# Tuning a nanobody against a response regulator domain

The target is a response regulatory domain-containing protein from the Bacteroidota/Chlorobiota group of bacteria, and the sequence used here may be just one domain of it. The binding site spans a helix and a neighboring strand, together with nearby loops and part of a second helix. It mixes hydrophobic side chains with several acidic ones.

Target sequence: MKPKVKILYVDDEINALHALMLGLEDRGYEVLIAETGADALEILKTEIPDVIIADLRMAPMNGFELYLEIKKKTNLQSVVFFFLTAVDDFLAQKYGQTLGVDAYITKPIELDYLDSVIKQKIANK

The binder is a nanobody of 113 residues, which starts out as: QVQLQESGGGLVQPGGSLRLSCAASGTIISRRAMGWYRQAPGKERELVASIFKSGITIYAESVEGRFTISRDNVKNTLYLQMNSLKPEDTAMYYCRDLRSTSWGQGTQVTVSS

Computed backbone of the complex, before any changes:
Amino acid sequence: MKPKVKILYVDDEINALHALMLGLEDRGYEVLIAETGADALEILKTEIPDVIIADLRMAPMNGFELYLEIKKKTNLQSVVFFFLTAVDDFLAQKYGQTLGVDAYITKPIELDYLDSVIKQKIANK
Amino acid sequence: QVQLQESGGGLVQPGGSLRLSCAASGTIISRRAMGWYRQAPGKERELVASIFKSGITIYAESVEGRFTISRDNVKNTLYLQMNSLKPEDTAMYYCRDLRSTSWGQGTQVTVSS
């Protein structure tokens, strides 16, 4: 029996957190949620997820800042990292590519597509 | 280590009420998103109520208006007030810190005439 894939989902919009958490749980994922980047970093002291999904536009710590903090941690180097971004946020997507993030997921989120990308990135890990 | 202990379950008639408690240690409930899940026989666990750090609460449609999630930050305890109970609410109820993989042992709620 395989352990469930563990996802940390970070978003400062509560309804989005709840909706995506439920959608991912329904697809067999174990989901941890954080309302801020600081909360996410606190969680990561004791949890090592397979995937981190972070909204790009958060405050006070945005998704890029969270990614850079995570990359400083040697025990988190293998964690797959996705940004959630608005459609048309081309400059943010270009900057994220220079940082080496694993995927961008555009809103509104299509759960079947997100599920397929997660499976692909975990398989290539 | 986060430790969660549920209590307050029992046998109750349809239309009755129960209050579940979840005593927490190793975490500070007021700083966490917390949830109550339930698992009926032969079914997957389902999230029925959540309370976020901000105090915002969200409920599953099947329990909205009947269940109330709350917390006591002094006692570091999460509650689920369940009113107007129905036979379909029969399940093992678990509290969970949604920022971790920590689950309590569960408390059984049985609603039968």

Residues are numbered sequentially along each chain, not by an antibody scheme. Every structure and every shift in binding described here is computed, not measured.

In the starting model, the binder's CDR2 loop and its flanks, including Phe52, Lys53, Ile56 and Ile58, lie against the target around Ile14, His18 and Glu35. CDR3 follows the target strand from Glu30 to Ile33, while framework residues Tyr37 and Leu47 meet the target's Glu25 and Leu22. Each mutant is built on the best design so far, called the template, and compared with it.

## 1. Ile58Phe

The binder's Ile58 rests against His18 on the target helix. Carrying Ile58Phe, the binder is predicted to bind better than the starting design, and this mutant becomes the template.

Phe58 keeps His18 and also reaches the target's Ile14 and Asn15, so the broad ring probably helps by covering more of the helix. Elsewhere, the binder's Thr101 gains a hydrogen bond to target Glu47.

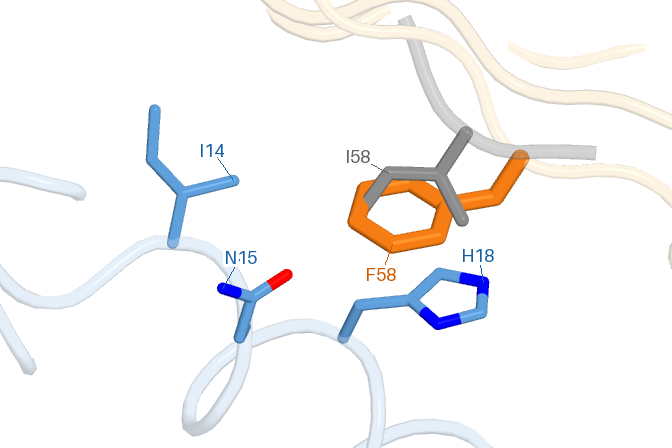
Ile58Phe, with the old side chain in gray, the new one in orange, and target residues Ile14, Asn15 and His18 in blue. The close-ups each come from a single predicted structure, whose polar contacts are dashed; only those that persist from model to model count as bonds in the text.

## 2. Phe58Gln

Glutamine replaces the ring that lies on the target's Ile14, Asn15 and His18. Should Phe58Gln be adopted, the target is expected to be held far more weakly.

The mutant cannot be placed reliably on the target, so there are no new contacts to read. A flexible, polar amide is plausibly a poor substitute for a flat hydrophobic surface. Phe58 stays.

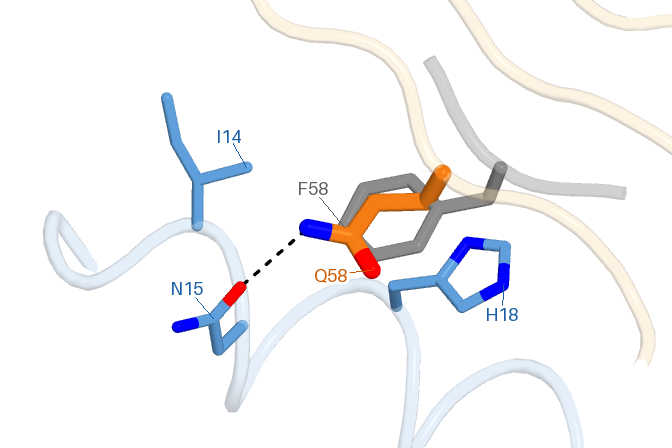
Phe58Gln beside target residues Ile14, Asn15 and His18.

## 3. Phe52Asp

The binder's Phe52 bridges the target's helix and strand, touching Ile14, Leu17, His18 and Ile33. Phe52Asp is worth a look, because it severely impairs predicted binding.

Asp52 loses that packing and puts a negative charge near the target's Glu35. The binder shifts: its Tyr37 leaves target Glu25 for His18, Met21 and Leu22, and its Leu47 comes off Leu22. Lost hydrophobic contact and charge repulsion may both contribute. The template is unchanged.

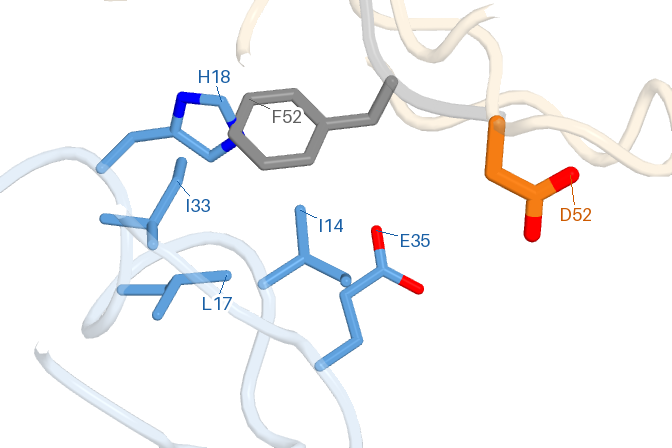
Phe52Asp among target residues Ile14, Leu17, His18, Ile33 and Glu35.

## 4. Phe52Ser

The same ring between helix and strand now gives way to a small, uncharged side chain. Phe52Ser yields a binder that, in the model, grips the target far less firmly than the template does.

Ser52 only grazes target Glu35, and the binder shifts again, with Tyr37 and Leu47 losing their original partners. Since serine has no charge, losing the ring seems enough to do the damage. Phe52 is retained.

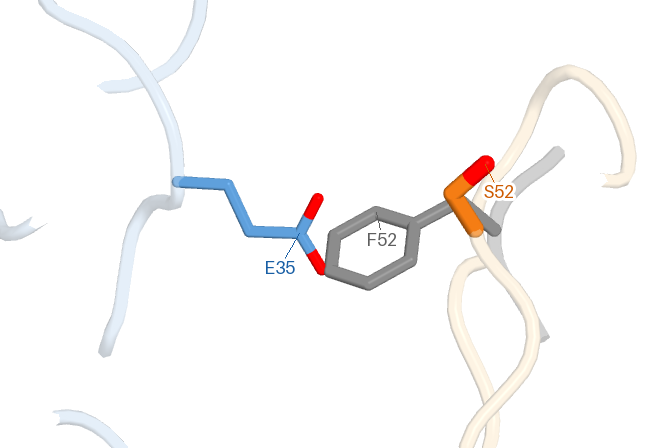
Phe52Ser near target Glu35, with the old binder superimposed on the new pose.

## 5. Thr101Asn

In CDR3, Thr101 sits against the target's Lys6, Glu30 and Leu32, and hydrogen bonds to Glu47 through both backbone and side chain. With Thr101Asn in place, the modelled binder appears to underperform the template.

Asn101 touches and hydrogen bonds to Glu30 but loses the other partners. New contacts from binder Ser50 to target His18 and from binder Phe52 to target Glu35 evidently do not compensate. Threonine may fit better because it offers a methyl group for packing alongside its hydroxyl, and it stays.

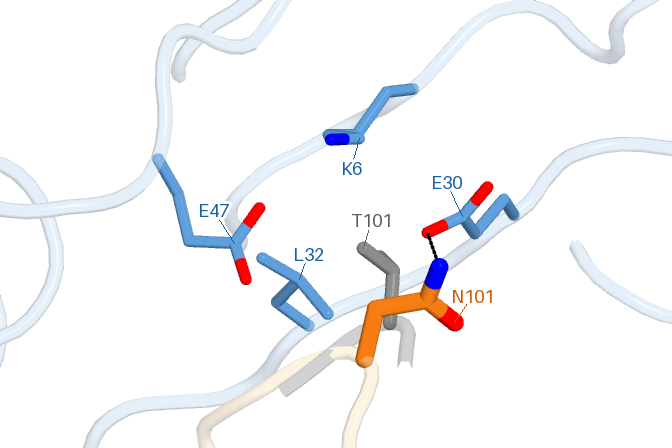
Thr101Asn with target residues Lys6, Glu30, Leu32 and Glu47.

## 6. Phe52Pro and Thr101His

This mutant changes both Phe52, on the target's hydrophobic patch around Leu17 and Ile33, and Thr101, beside the target's Leu32 and Glu47. From what the model says, the pair likely diminishes binding greatly.

No trustworthy bound arrangement emerges. Proline removes the aromatic ring and constrains the backbone, while histidine is bulkier than threonine. Either could hurt, and neither is carried forward.

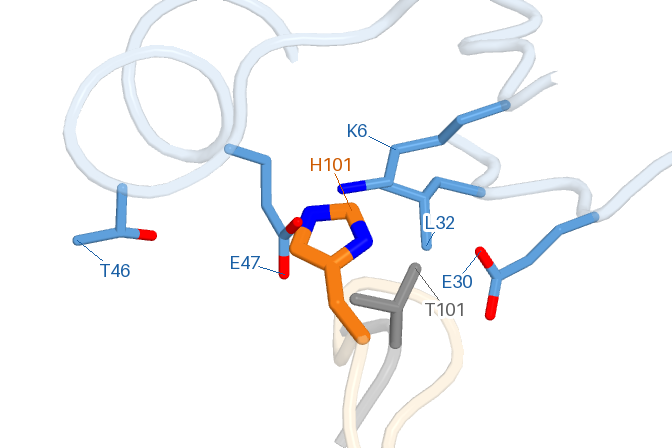
Thr101His, with the mutant overlaid on the template's pose, near target residues Lys6, Glu30, Leu32, Thr46 and Glu47.

## 7. Ile28Asp and Lys53Arg

Ile28 in CDR1 has no lasting contact with the target, whereas Lys53 in CDR2 leans on target Glu35 and forms a salt bridge with Asp39. Carrying Ile28Asp and Lys53Arg, the binder is improved in predicted binding, and both replacements enter the template.

Asp28 also makes no steady contact, and Arg53 keeps the salt bridge. Arginine's broad guanidinium group may pair better with the carboxylate, but the contacts show no clear gain, and neither replacement can be credited alone.

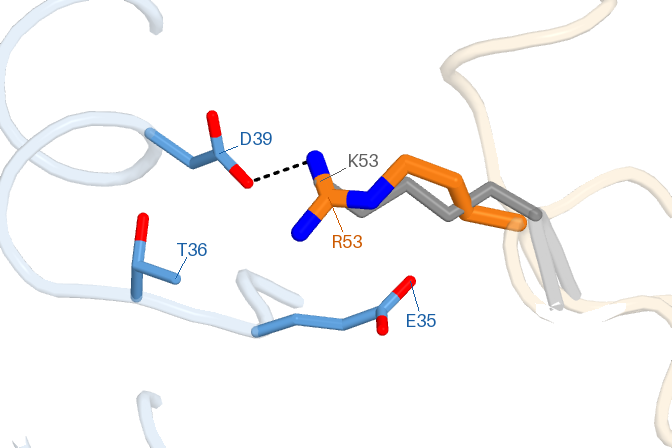
Lys53Arg alongside target residues Glu35, Thr36 and Asp39.

## 8. Phe52Ile and Phe58Ser

The binder's Phe52 and Phe58 both touch the target's Ile14 and His18, and here both are replaced. Should Phe52Ile and Phe58Ser be adopted, the computed hold on the target will be much weaker.

The model finds no convincing way to seat this mutant. Isoleucine is hydrophobic but smaller and branched, and serine offers little surface, so much of the helix is probably left uncovered. The template keeps both rings.

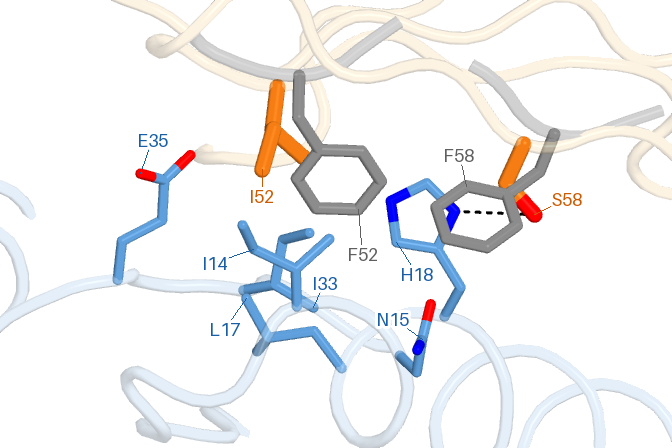
Phe52Ile and Phe58Ser with target residues Ile14, Asn15, Leu17, His18, Ile33 and Glu35.

## 9. Phe52Trp and Arg99Lys

Phe52 contacts the target's Ile14, Leu17, His18 and Ile33, while Arg99 in CDR3 lies along Asp39 and Ile43. The pairing of Phe52Trp with Arg99Lys deserves a look, because it sharply impairs predicted binding despite conserving the chemistry at both positions.

Trp52 touches the same residues as before, and Lys99 meets Ile33 and Ile43 and forms a salt bridge with Asp39. These contacts do not explain the loss. The larger indole may fit awkwardly, but its effect cannot be separated from the lysine's. Both are dropped.

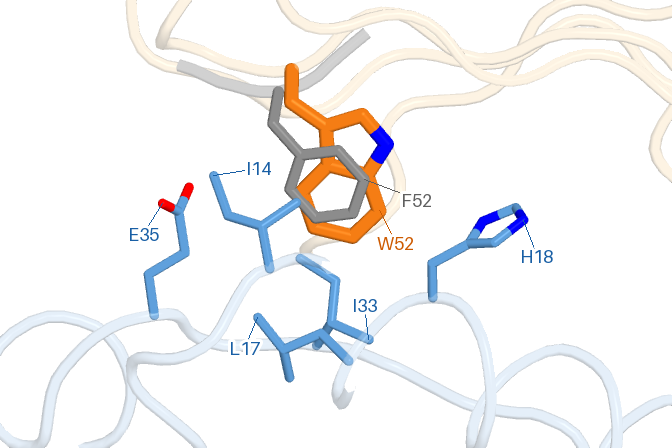
Phe52Trp among target residues Ile14, Leu17, His18, Ile33 and Glu35.

## 10. Phe58Val

Valine takes the place of the ring spanning the target's Ile14, Asn15 and His18. Phe58Val yields a binder predicted to grip the target much less firmly than the template.

Val58 reaches only His18. The binder's Ala33, Phe52 and Arg53 pick up contacts with target Ile33 or Glu35, without rescuing it. Position 58 seems to need reach as well as hydrophobicity, and it remains phenylalanine.

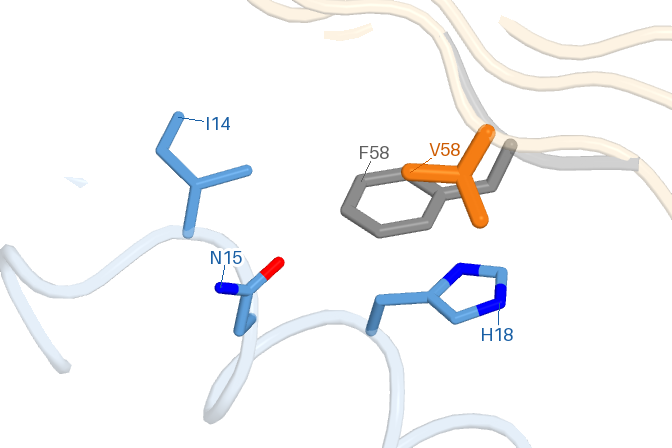
Phe58Val beside target residues Ile14, Asn15 and His18.

## 11. Arg53Gln and Ser54Ile

In CDR2, Arg53 pairs with the target's Asp39, and its neighbor Ser54 just brushes target Ile14. With Arg53Gln and Ser54Ile in place, the binder appears in the prediction to fall far short of the template.

Its position on the target is too uncertain to interpret. Neutral glutamine cannot form the salt bridge, and isoleucine could crowd the loop, so either may be responsible. Neither is kept.

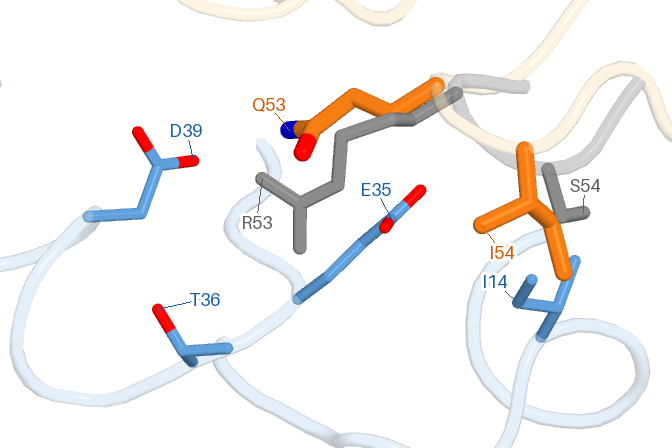
Arg53Gln and Ser54Ile near target residues Ile14, Glu35, Thr36 and Asp39.

## 12. Ala33Phe and Phe58Thr

The binder's Ala33, in CDR1, lightly touches the target's Ile33, and Phe58 covers target Ile14, Asn15 and His18. According to the model, Ala33Phe with Phe58Thr likely diminishes binding by a wide margin.

There is no dependable complex to inspect. Threonine resembles valine in shape, so a loss at position 58 would be unsurprising, which leaves the effect of a ring at binder position 33 unknown. The template stands.

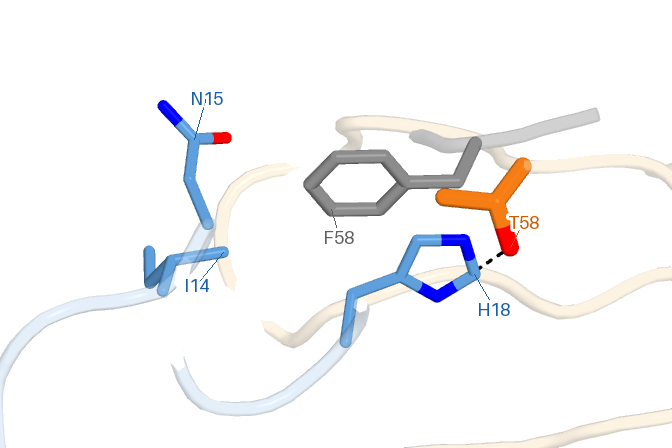
Phe58Thr with target residues Ile14, Asn15 and His18.

## 13. Phe58Leu and Leu98Tyr

Along with Phe58 on the target helix, this mutant changes Leu98 in CDR3, which nestles against target Met21 and Ile33 and shares a backbone hydrogen bond with the latter. Carrying Phe58Leu and Leu98Tyr, the binder is impaired in computed binding relative to the template.

Tyr98 preserves the old contacts, but Leu58 touches only His18. The binder's Phe52 loses target Leu17, although CDR2 gains contacts with His18 and Glu35. Reduced coverage of the helix is a plausible cause, though the tyrosine may contribute. Both are set aside.

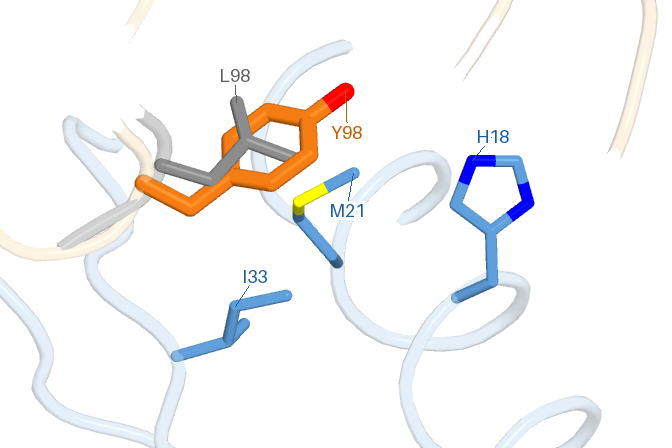
Leu98Tyr next to target residues His18, Met21 and Ile33.

## 14. Phe52Leu

Leucine replaces the ring that rests on the target's Ile14, Leu17, His18 and Ile33. Should Phe52Leu be adopted, the target is predicted to be held far more loosely.

The model settles on no reliable placement. As this replacement comes alone, it suggests that hydrophobic character is not sufficient at position 52, and that the ring's size and flatness matter. Phe52 stays.

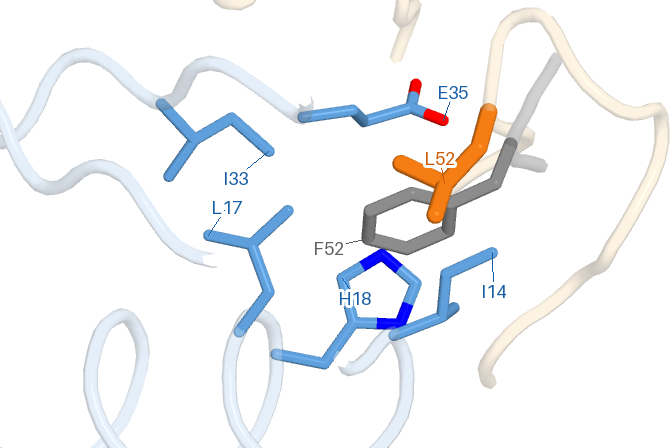
Phe52Leu among target residues Ile14, Leu17, His18, Ile33 and Glu35.

## 15. Arg99Ser

The binder's Arg99 lies against the target's Asp39 and Ile43. Arg99Ser is worth a look, because it improves predicted binding, making this mutant the new template.

Ser99 touches only Ile43. Meanwhile, binder Ala33 settles onto target Ile33, Phe52 reaches Glu35, and the backbone of Arg53 hydrogen bonds to Glu35. Arg99 formed no salt bridge, so removing its long, flexible side chain may cost little and let the loops sit closer. That is tentative, since the same extra contacts also appear with Phe58Val.

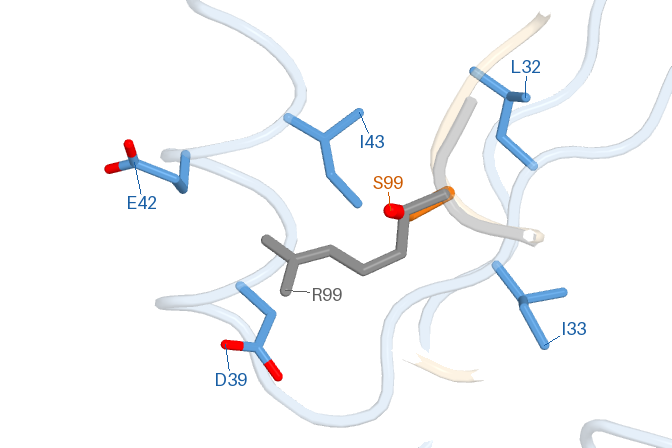
Arg99Ser with target residues Leu32, Ile33, Asp39, Glu42 and Ile43.

## 16. Phe52Gly

Phe52 now touches the target's Glu35 as well as Ile14, Leu17, His18 and Ile33. Phe52Gly yields a binder whose modelled grip is far weaker than the template's.

No well-defined complex is found. Glycine removes the side chain entirely, presumably leaving the hydrophobic patch bare and loosening the loop. The replacement is discarded.

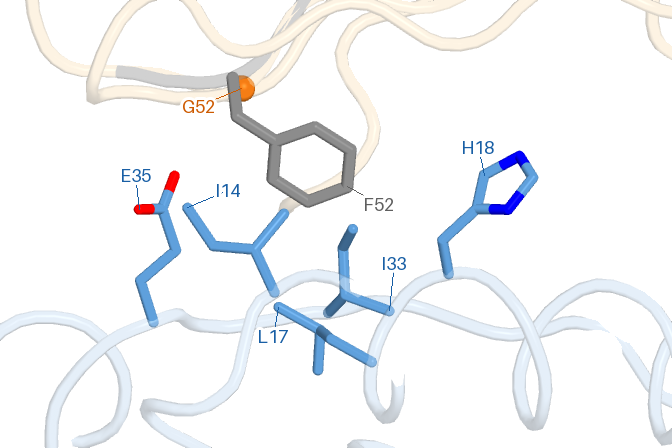
Phe52Gly, with the mutant overlaid on the template's pose, near target residues Ile14, Leu17, His18, Ile33 and Glu35.

## 17. Phe58Leu

Leucine again replaces the ring on the target's Ile14, Asn15 and His18, this time on its own. With Phe58Leu in place, the binder is expected to underperform the template.

Leu58 retains only His18. The loss is milder than with valine, in keeping with leucine's greater size, but it apparently still cannot cover what the ring does. Phe58 is kept.

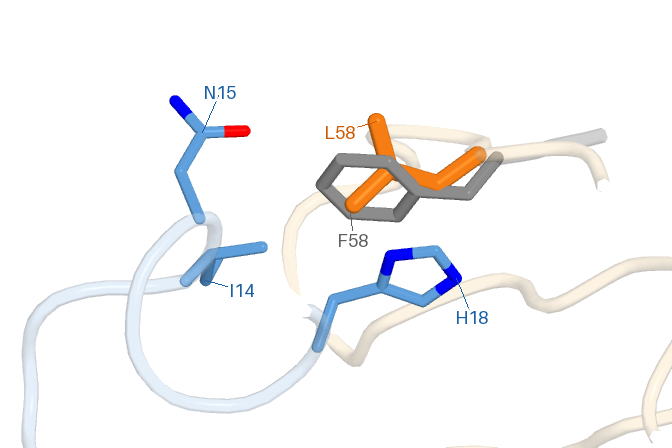
Phe58Leu beside target residues Ile14, Asn15 and His18.

## What this target wants from a binder

The best design is mutant 15, which carries Ile28Asp, Lys53Arg, Ile58Phe and Arg99Ser. It is predicted to bind far better than the starting design, and its interface is modelled with confidence.

Final sequence: QVQLQESGGGLVQPGGSLRLSCAASGTDISRRAMGWYRQAPGKERELVASIFRSGITFYAESVEGRFTISRDNVKNTLYLQMNSLKPEDTAMYYCRDLSSTSWGQGTQVTVSS

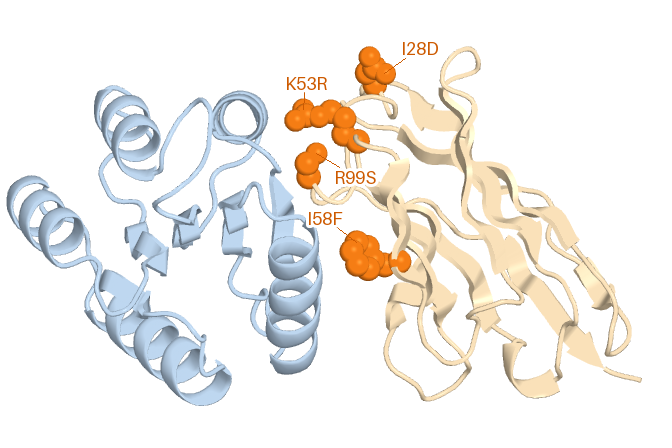
The whole final complex, with the target in pale blue, the binder in pale orange, and side chains that differ from the start as orange spheres.

Above all, the predictions favor two phenylalanines in CDR2. Phe52 spans the target's helix and strand around Leu17 and Ile33, and Phe58 covers Ile14, Asn15 and His18. Smaller or polar side chains fare worse at both positions, even leucine. Tryptophan at 52 also does poorly, though it is seen only alongside another replacement.

At the acidic edge of the site, the favored design pairs a positive residue at binder position 53 with target Asp39, although arginine's advantage is not separated from that of Asp28. Positive charge is not needed everywhere along that edge, since a small serine at binder position 99 is predicted to beat arginine.

Along the target strand, the predictions prefer threonine to asparagine at binder position 101. Leu98 supplies hydrophobic packing and a backbone hydrogen bond to target Ile33, while the binder's Arg96 and Tyr37 engage target Glu25, though neither of those two is ever varied. The models thus favor keeping these contacts and the salt bridge to Asp39, and they argue most strongly against giving up either ring.